# Tuning a minibinder against a bacterial aminopropyltransferase

The starting design is a 65-residue minibinder whose first two helices are joined by a proline-rich loop, and it has no reliably predicted position on its target. That target is the PABS domain of polyamine aminopropyltransferase 2 from Pseudomonas aeruginosa. All structures and binding effects here are computed, not measured.

Target sequence: DGAITAIEDSDPFDQYVYRLRRVLYQGRTRWQNVLIADTYNYDRVLMLDGAIQSAESDESLYHELLVQPAMLAHDEPRDVLIIGGGEGATLREVLSHASVRRAVMVDLDRELVELCREHLFQWHQGAFDDPRCELLAEDGRAYLERDPSLYDVVIIDVVDMLDNGPAQALYTRQFYELLHSRLRPGGVVAVQGLEFSHSDDKPHAALARTLRSVFSQVHSYRATVPSFLSSWGFLLASD

Starting binder: MTERRARHLMAVAYTLMYKAEPPPDLREILLRKIIKEINEFAEENPEFKGLVDYWVRKIEDFLAQ

The predicted pose of the binder on its target:
Amino acid sequence: DGAITAIEDSDPFDQYVYRLRRVLYQGRTRWQNVLIADTYNYDRVLMLDGAIQSAESDESLYHELLVQPAMLAHDEPRDVLIIGGGEGATLREVLSHASVRRAVMVDLDRELVELCREHLFQWHQGAFDDPRCELLAEDGRAYLERDPSLYDVVIIDVVDMLDNGPAQALYTRQFYELLHSRLRPGGVVAVQGLEFSHSDDKPHAALARTLRSVFSQVHSYRATVPSFLSSWGFLLASD
Amino acid sequence: MTERRARHLMAVAYTLMYKAEPPPDLREILLRKIIKEINEFAEENPEFKGLVDYWVRKIEDFLAQ
């Protein structure tokens, strides 16, 4: 019996092996390795560079917690920027708010977004086709540097900082100073806050310190996300 | 407000109360905004007042702990 498996090797000390029902896509974009597969324990998953980024079984928990506190904290969000979120679920959550007039989603990896559009309907549920949505295939920092548009809410939904990958620029004080300059009064920022567990809270704490150097109010929260095998952190920043 | 959004807000309230660990003051602010919005939904849609009153009470009981 020829079992198909995938290995998660994102941790320097542990590996996890997932038995797969089937592989829907395995390949490489310009930026990253991509696996989309159906698993037994988490249903469909998206893995990037050997790490689970999202699972059908619990993506709604993660994406609700990333998006809804920020959207609810704002009095009437009309213009929303999403950096990352190629699965389309962050966009889905933003567009559930009728006040939204314009949602701009900027993801570096155009090929990934198209793969998600094709294979991850359960995530995006058609959100990419909403007339309020504008999709840009661009580096998030470069976008902010060139476009002076202002936003009510900004959601940072990027991959983990695993190495010297392109996402590292999105965790700097300079990046958040730039982001701050693109917020309207009353603007709110939500950030995917990295692992926030008993065994490792240092990346989350470092990110929180960076945000506190730029924003006058920073709230930290977390939840257990089963497919991430850990407690995951979130950060909400505002003035 | 649509019924879908109102039910979504009820699900978000459940998550904030029982599945996440937000700071208590942030959680209270968000839950009270949800109460306001679903009450407005009920004013526009009287057939849902029973459901909304149930959730408002549930949230208020949670906050009173």
């Amino acid at each position: 019996d020829g079992a198909i498996t995938a290995i998660e090797d994102s941790d320097p000390f542990d590996q996890y092996v997932y038995r797969l029902r089937r592989v829907l896509y395995q390949g490489r974009t310009r930026w990253q390795n991509v696996l989309i597969a159906d698993t037994y324990n988490y249903d469909r998953v998206l893995m990037l560079d050997g790490a689970i980024q999202s699972a059908e079984s619990d993506e709604s928990l993660y994406h609700e917690l990333l998006v809804q506190p920020a959207m609810l904290a704002h009095d009437e969000p009309r213009d929303v920027l999403i950096i990352g979120g190629g699965e389309g679920a962050t966009l889905r959550e933003v567009l559930s708010h009728a006040s939204v007039r314009r949602a701009v989603m900027v993801d570096l990896d155009r090929e990934l977004v198209e793969l998600c559009r094709e294979h991850l309907f359960q995530w995006h549920q058609g959100a990419f086709d909403d007339p309020r949505c504008e999709l840009l295939a661009e580096d998030g920092r470069a976008y902010l540097e060139r476009d002076p548009s202002l936003y009510d809410v900004v959601i940072i939904d990027v991959v983990d900082m695993l190495d010297n990958g392109p996402a590292q620029a999105l965790y700097t004080r300079q990046f958040y100073e730039l982001l701050h300059s693109r917020l309207r009064p009353g603007g709110v920022v939500a950030v995917q806050g990295l692992e926030f567990s008993h065994s490792d809270d240092k990346p989350h704490a470092a990110l929180a310190r960076t945000l506190r150097s730029v924003f006058s109010q920073v709230h930290s929260y977390r939840a257990t996300v089963p497919s991430f095998l850990s407690s995951w952190g979130f950060l909400l920043a505002s003035d | 407000m649509t019924e879908r959004r109102a039910r979504h807000l009820m699900a978000v309230a459940y998550t904030l109360m029982y599945k996440a660990e937000p700071p208590p003051d942030l959680r209270e602010i968000l839950l009270r905004k949800i109460i306001k919005e679903i009450n407005e939904f009920a004013e526009e849609n009287p057939e849902f007042k029973g459901l909304v009153d149930y959730w408002v009470r549930k949230i208020e009981d949670f906050l009173a702990q």

Each candidate is made from the best design so far, called the reference, and compared with it. Changes are always in the binder.

1. What happens with tyrosine in place of Arg5 and methionine in place of Thr15? Both sit in the first helix, with no dependable contacts. The candidate probably ranks worse. Its placement is also uncertain, so the structure offers no explanation.

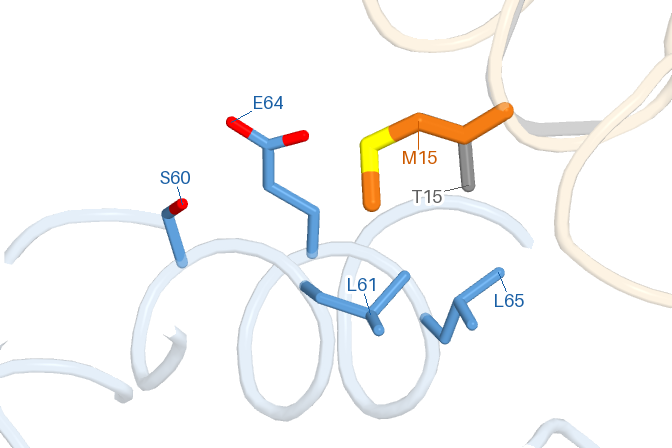
Methionine (orange) replaces Thr15 (gray), with target residues Ser60, Leu61, Glu64 and Leu65 in blue. Dashes in these pictures mark polar contacts in a single prediction; only those that persist from model to model count as bonds in the text.

2. How does histidine in place of Glu21 fare? This loop residue has no assignable partner in the starting design. Predicted affinity decreases. Losing the negative charge may matter, but without a settled pose that is a guess.

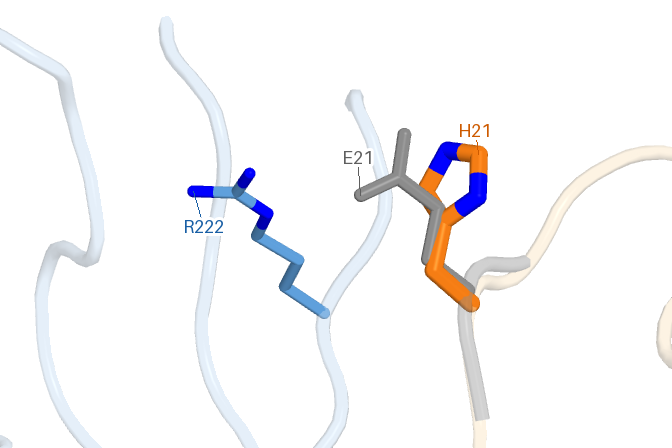
Histidine replaces Glu21, shown with target Arg222.

3. Does arginine in place of Lys33 make a difference? The lysine lies in the second helix, its contacts uncertain. The ranking is about the same, and the binder remains unplaced. Keeping the positive charge may make the two interchangeable here.

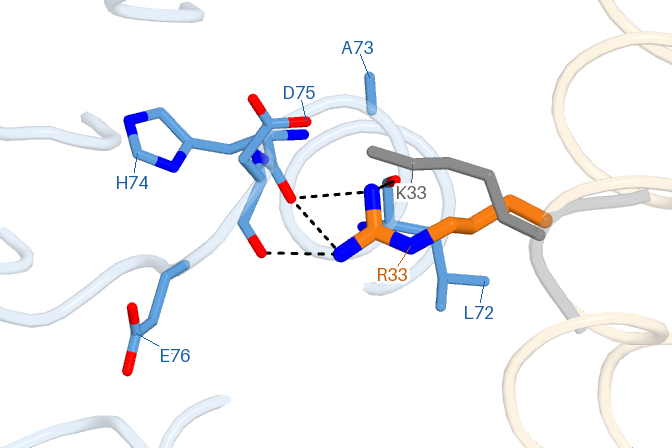
Arginine replaces Lys33, shown with target residues Leu72 through Glu76.

4. What about lysine in place of Arg4 and aspartate in place of Arg5? Neither first-helix arginine has a reliable partner. Predicted affinity increases greatly, and this becomes the reference. The binder now has a defined position, with Lys4 hydrogen bonding to target Gln125 and Asp5 resting against target Ser96. Less positive charge or less bulk may suit this patch, though neither change can be credited alone.

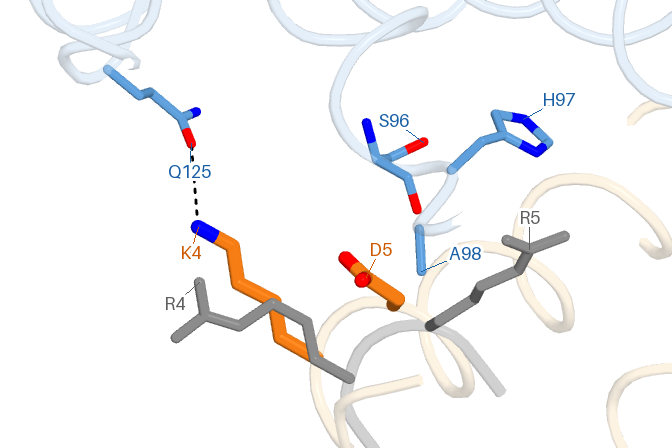
Lysine and aspartate replace Arg4 and Arg5, shown with target Ser96, His97, Ala98 and Gln125.

5. What follows from tyrosine in place of Asp5 and isoleucine in place of Leu26? Asp5 touches target Ser96, while Leu26, in the second helix, lies against target His219 and Leu236. The pair is predicted to weaken binding sharply. Tyr5 keeps Ser96 and hydrogen bonds to target His97, but Ile26 loses Leu236. Among other shifts, binder Lys33 loses its packing against target Leu72 and its bond to the target's Asp75 backbone. The second helix's losses may outweigh the gains elsewhere.

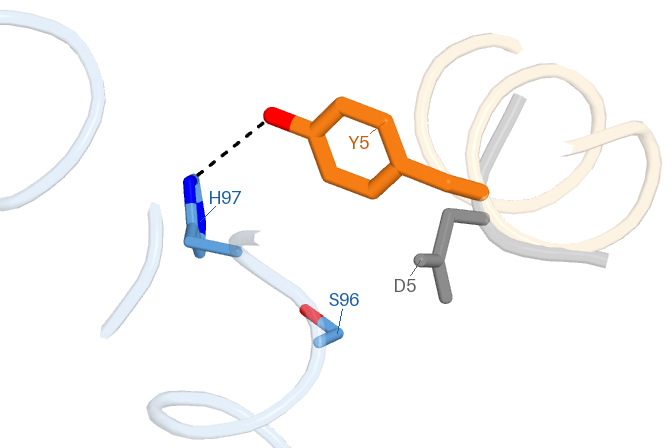
Tyrosine replaces Asp5, shown with target Ser96 and His97.

6. What does glycine in place of Ala11 do? This first-helix alanine only grazes target Glu64. The candidate ranks slightly better and becomes the reference. Glycine grazes the same residue, and binder His8 stops packing against target Glu93. These contacts do not explain the small gain.

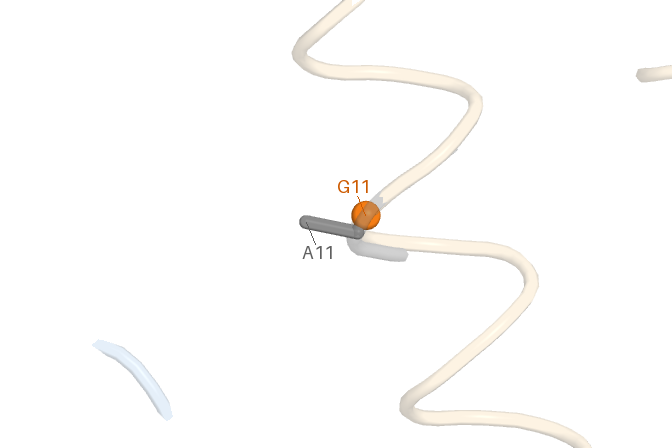
Glycine replaces Ala11, with no target residue near enough to draw.

7. How does serine in place of Thr15 compare? The threonine hydrogen bonds to target Glu64 and leans on target Leu65. The change is expected to hurt. Serine keeps the bond but loses Leu65, which suggests that threonine's methyl group supplies packing that contacts gained elsewhere cannot replace.

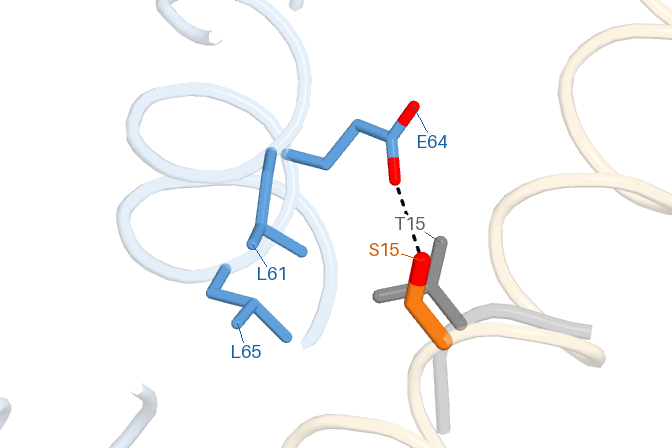
Serine replaces Thr15, shown with target Leu61, Glu64 and Leu65.

8. What comes of aspartate in place of Glu21 and glutamine in place of Leu26? Glu21 holds target Arg222 through a salt bridge and a backbone hydrogen bond, and Leu26 meets target His219 and Leu236. Predicted affinity decreases steeply. The shorter Asp21 keeps the backbone bond but loses the salt bridge, while Gln26 hydrogen bonds to His219 and gives up Leu236. Either loss could be responsible.

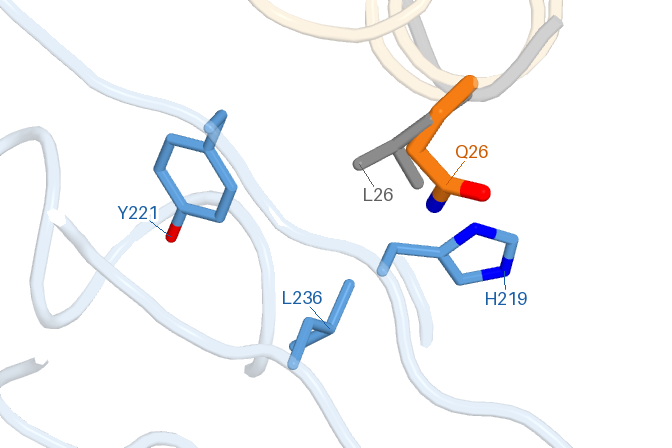
Glutamine replaces Leu26, shown with target His219, Tyr221 and Leu236.

9. What is the effect of arginine in place of Leu30? This second-helix leucine nestles against target Pro69, Leu72 and Ala73. The change is predicted to destabilize the complex severely, and the binder can no longer be placed reliably. A long, charged side chain probably fits poorly on this nonpolar patch.

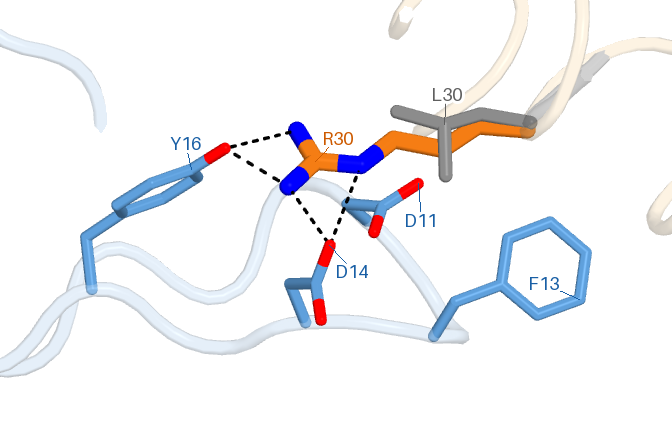
Arginine replaces Leu30, with the old binder overlaid on the new pose near target Asp11, Phe13, Asp14 and Tyr16.

10. And tyrosine in place of Ile34? One helical turn beyond Leu30, this isoleucine also touches target Leu72. The candidate ranks far worse, with no trustworthy pose. The larger aromatic side chain may keep the helix from seating.

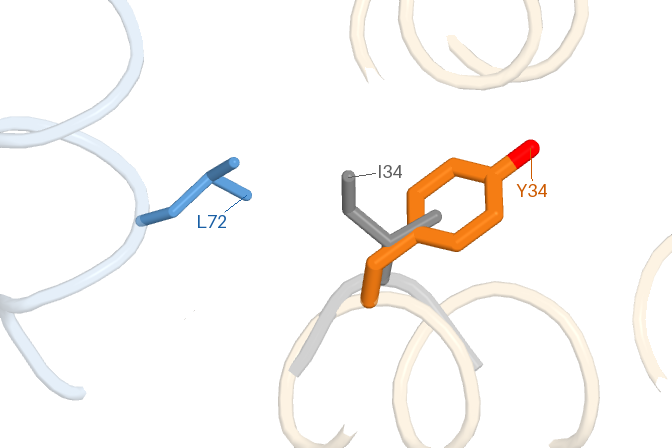
Tyrosine replaces Ile34, shown with target Leu72.

11. Does asparagine in place of Asp5 matter? The aspartate sits against target Ser96. The change is predicted to weaken binding. Asn5 keeps that contact and even adds a hydrogen bond to the serine's backbone, so the contacts do not account for the result. Since the side chains are similar in size, the negative charge may be what counts.

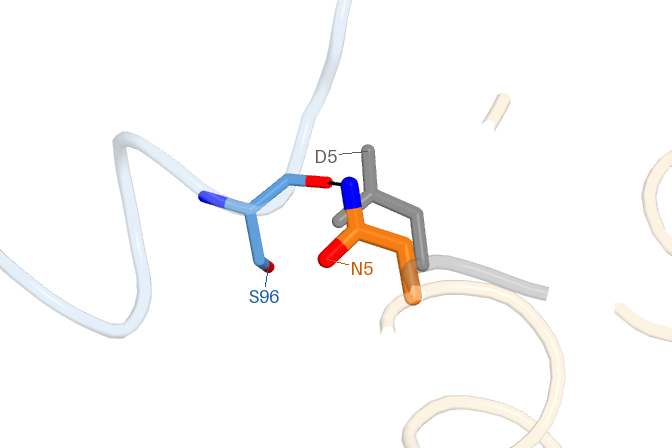
Asparagine replaces Asp5, shown with target Ser96.

12. How do histidine in place of Thr15 and glutamine in place of Glu21 fare together? Thr15 contacts target Glu64 and Leu65, and Glu21 pairs with target Arg222. Predicted affinity decreases. His15 still bonds to Glu64 but trades Leu65 for target Leu61. Gln21 hydrogen bonds to Arg222 but, being neutral, forms no salt bridge. Hydrogen bonds alone may not make up for the original packing and charge.

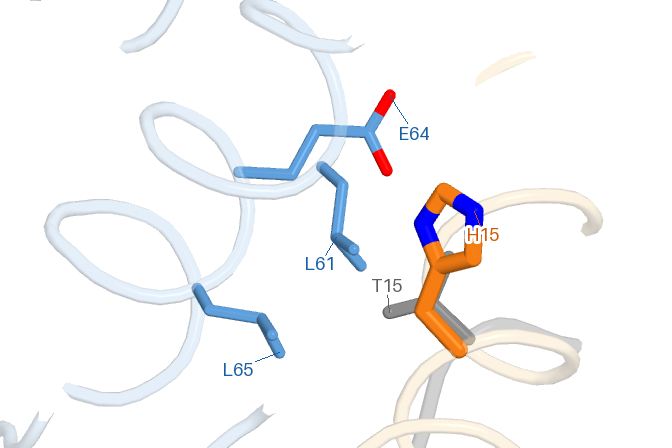
Histidine replaces Thr15, shown with target Leu61, Glu64 and Leu65.

13. What happens with alanine in place of Leu30? The leucine covers target Pro69, Leu72 and Ala73. Predicted affinity is essentially unchanged, and the reference stays. Ala30 reaches only Leu72, while binder Pro23 picks up target His219 and Tyr221, perhaps in compensation. This position seems to accept a smaller nonpolar residue much more readily than arginine.

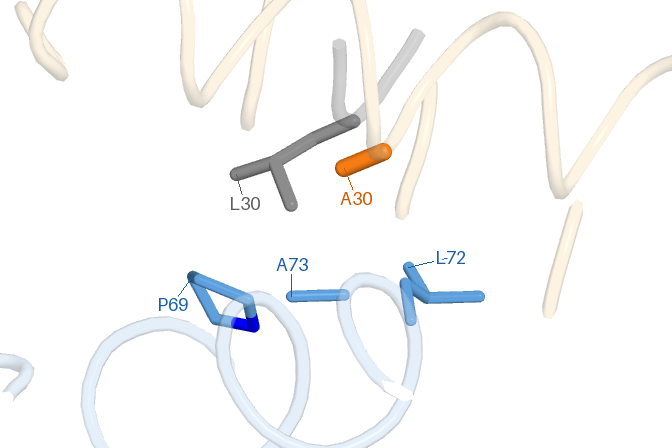
Alanine replaces Leu30, shown with target Pro69, Leu72 and Ala73.

14. What about isoleucine in place of Ala20 and serine in place of Leu26? Ala20, in the loop, tucks against target Leu65, and Leu26 against target His219 and Leu236. The pair is expected to hurt badly, and the pose becomes uncertain. Crowding at position 20, lost packing at 26, or both could be the cause.

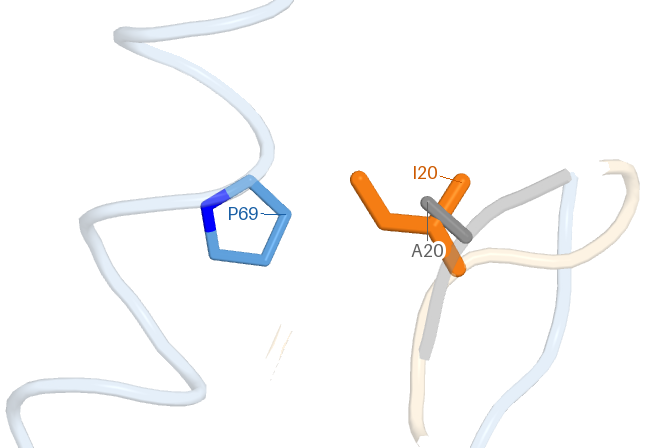
Isoleucine replaces Ala20, with the old binder overlaid on the new pose near target Pro69.

15. What does tryptophan in place of Met1 do? The binder's first residue just brushes target Ala98. The candidate ranks about level, so the change is not kept. Trp1 lies against target His97 and some contacts appear elsewhere, but packing at a presumably mobile chain end may be worth little.

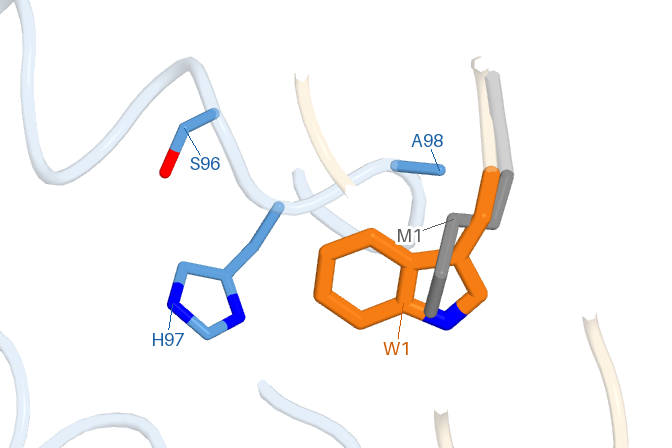
Tryptophan replaces Met1, shown with target Ser96, His97 and Ala98.

16. How do aspartate in place of Ala20 and asparagine in place of Leu26 compare? The alanine meets target Leu65, and the leucine meets target His219 and Leu236. Together the changes are predicted to destabilize the complex greatly. No dependable pose remains, plausibly because polar groups are costly to bury against the target's leucines.

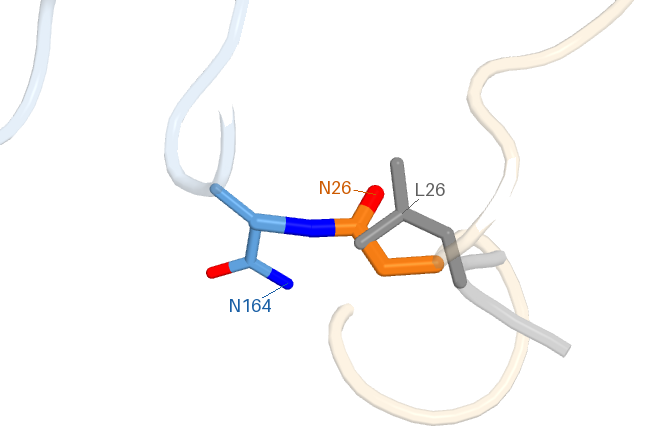
Asparagine replaces Leu26, with the old binder overlaid on the new pose near target Asn164.

17. What does asparagine in place of Ala20 do alone? The alanine's partner is target Leu65. Predicted affinity decreases sharply, and the binder's placement is again unclear. Together with the isoleucine and aspartate candidates, this suggests a tight spot with little room for anything larger, polar or not.

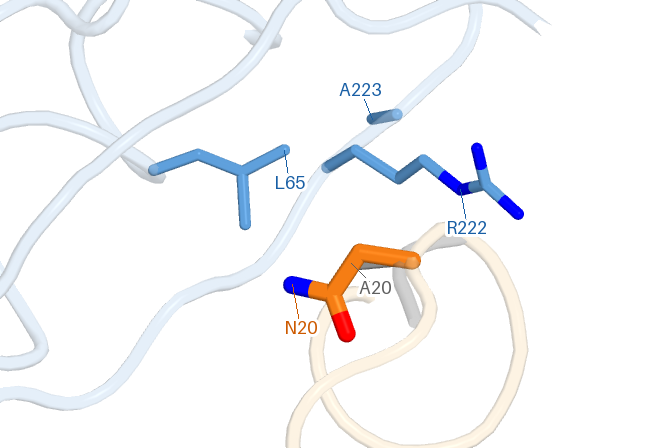
Asparagine replaces Ala20, shown with target Leu65, Arg222 and Ala223.

18. What follows from leucine in place of Asp5 and phenylalanine in place of Ile34? The old residues touch target Ser96 and Leu72, respectively. The candidate ranks far worse and has no settled position. Removing the charge at 5 and adding a ring at 34 both echo earlier setbacks, but their shares cannot be separated.

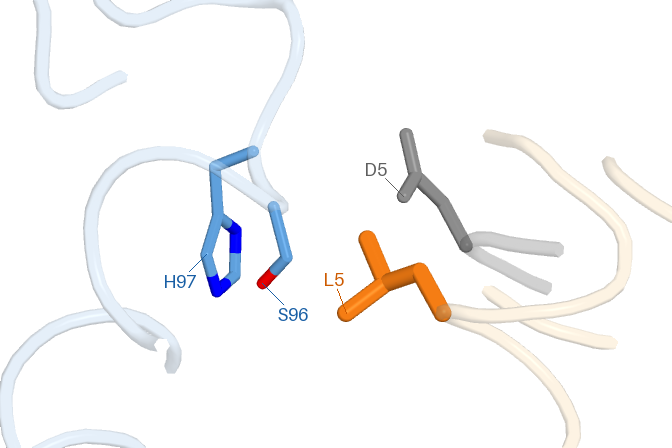
Leucine replaces Asp5, shown with target Ser96 and His97.

19. How does methionine in place of Pro22 fare? This loop proline makes only glancing contact with target Tyr221. The change is predicted to strengthen binding, and the candidate becomes the reference. Met22 settles against Tyr221, probably because its longer, flexible side chain can reach an aromatic surface that proline's compact ring only skims.

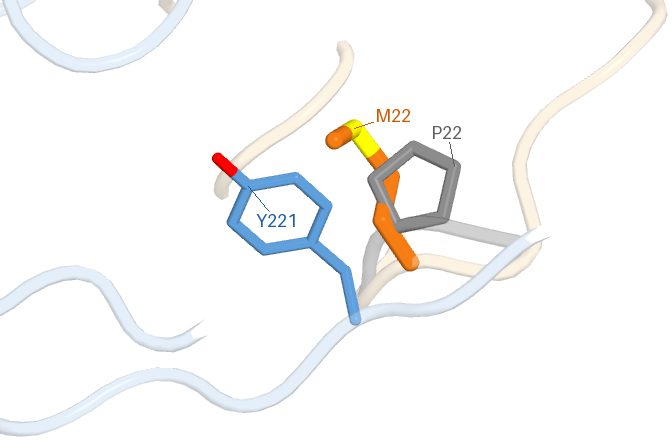
Methionine replaces Pro22, shown with target Tyr221.

The best design overall is candidate 19, which carries Lys4, Asp5, Gly11 and Met22. It ranks far better than the start, and its interface is predicted with confidence.

Final binder: MTEKDARHLMGVAYTLMYKAEMPPDLREILLRKIIKEINEFAEENPEFKGLVDYWVRKIEDFLAQ

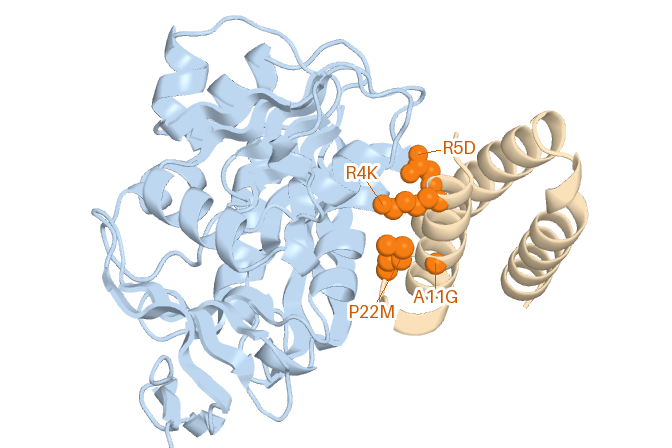
The final complex, with the target pale blue, the binder pale orange and side chains that differ from the start as orange spheres.

What does this target want from a binder? Along the first helix, the predictions favor aspartate at 5, beside target Ser96, and threonine at 15, which both bonds to target Glu64 and touches target Leu65. Lysine at 4 is never tested alone, and glycine's edge at 11 is slight. Binder His8, Val12 and Lys19 complete this face, meeting target Glu93, Glu64, Gln68 and Leu61, but are never varied.

In the loop, the predictions favor a small alanine at 20 against target Leu65, glutamate at 21 for the salt bridge to target Arg222, and methionine at 22 against target Tyr221. In the second helix they favor aliphatic side chains: leucine at 26 reaching target His219 and Leu236, and leucine or alanine at 30 and isoleucine at 34 around target Leu72. Binder Lys33 adds hydrogen bonds to the target backbone nearby.

The changes to avoid, by these predictions, are larger residues at 20, arginine at 30, aromatic rings at 34 and loss of the negative charge at 5 or 21. Replacing Leu26 also looks risky, although every such candidate carries a second change.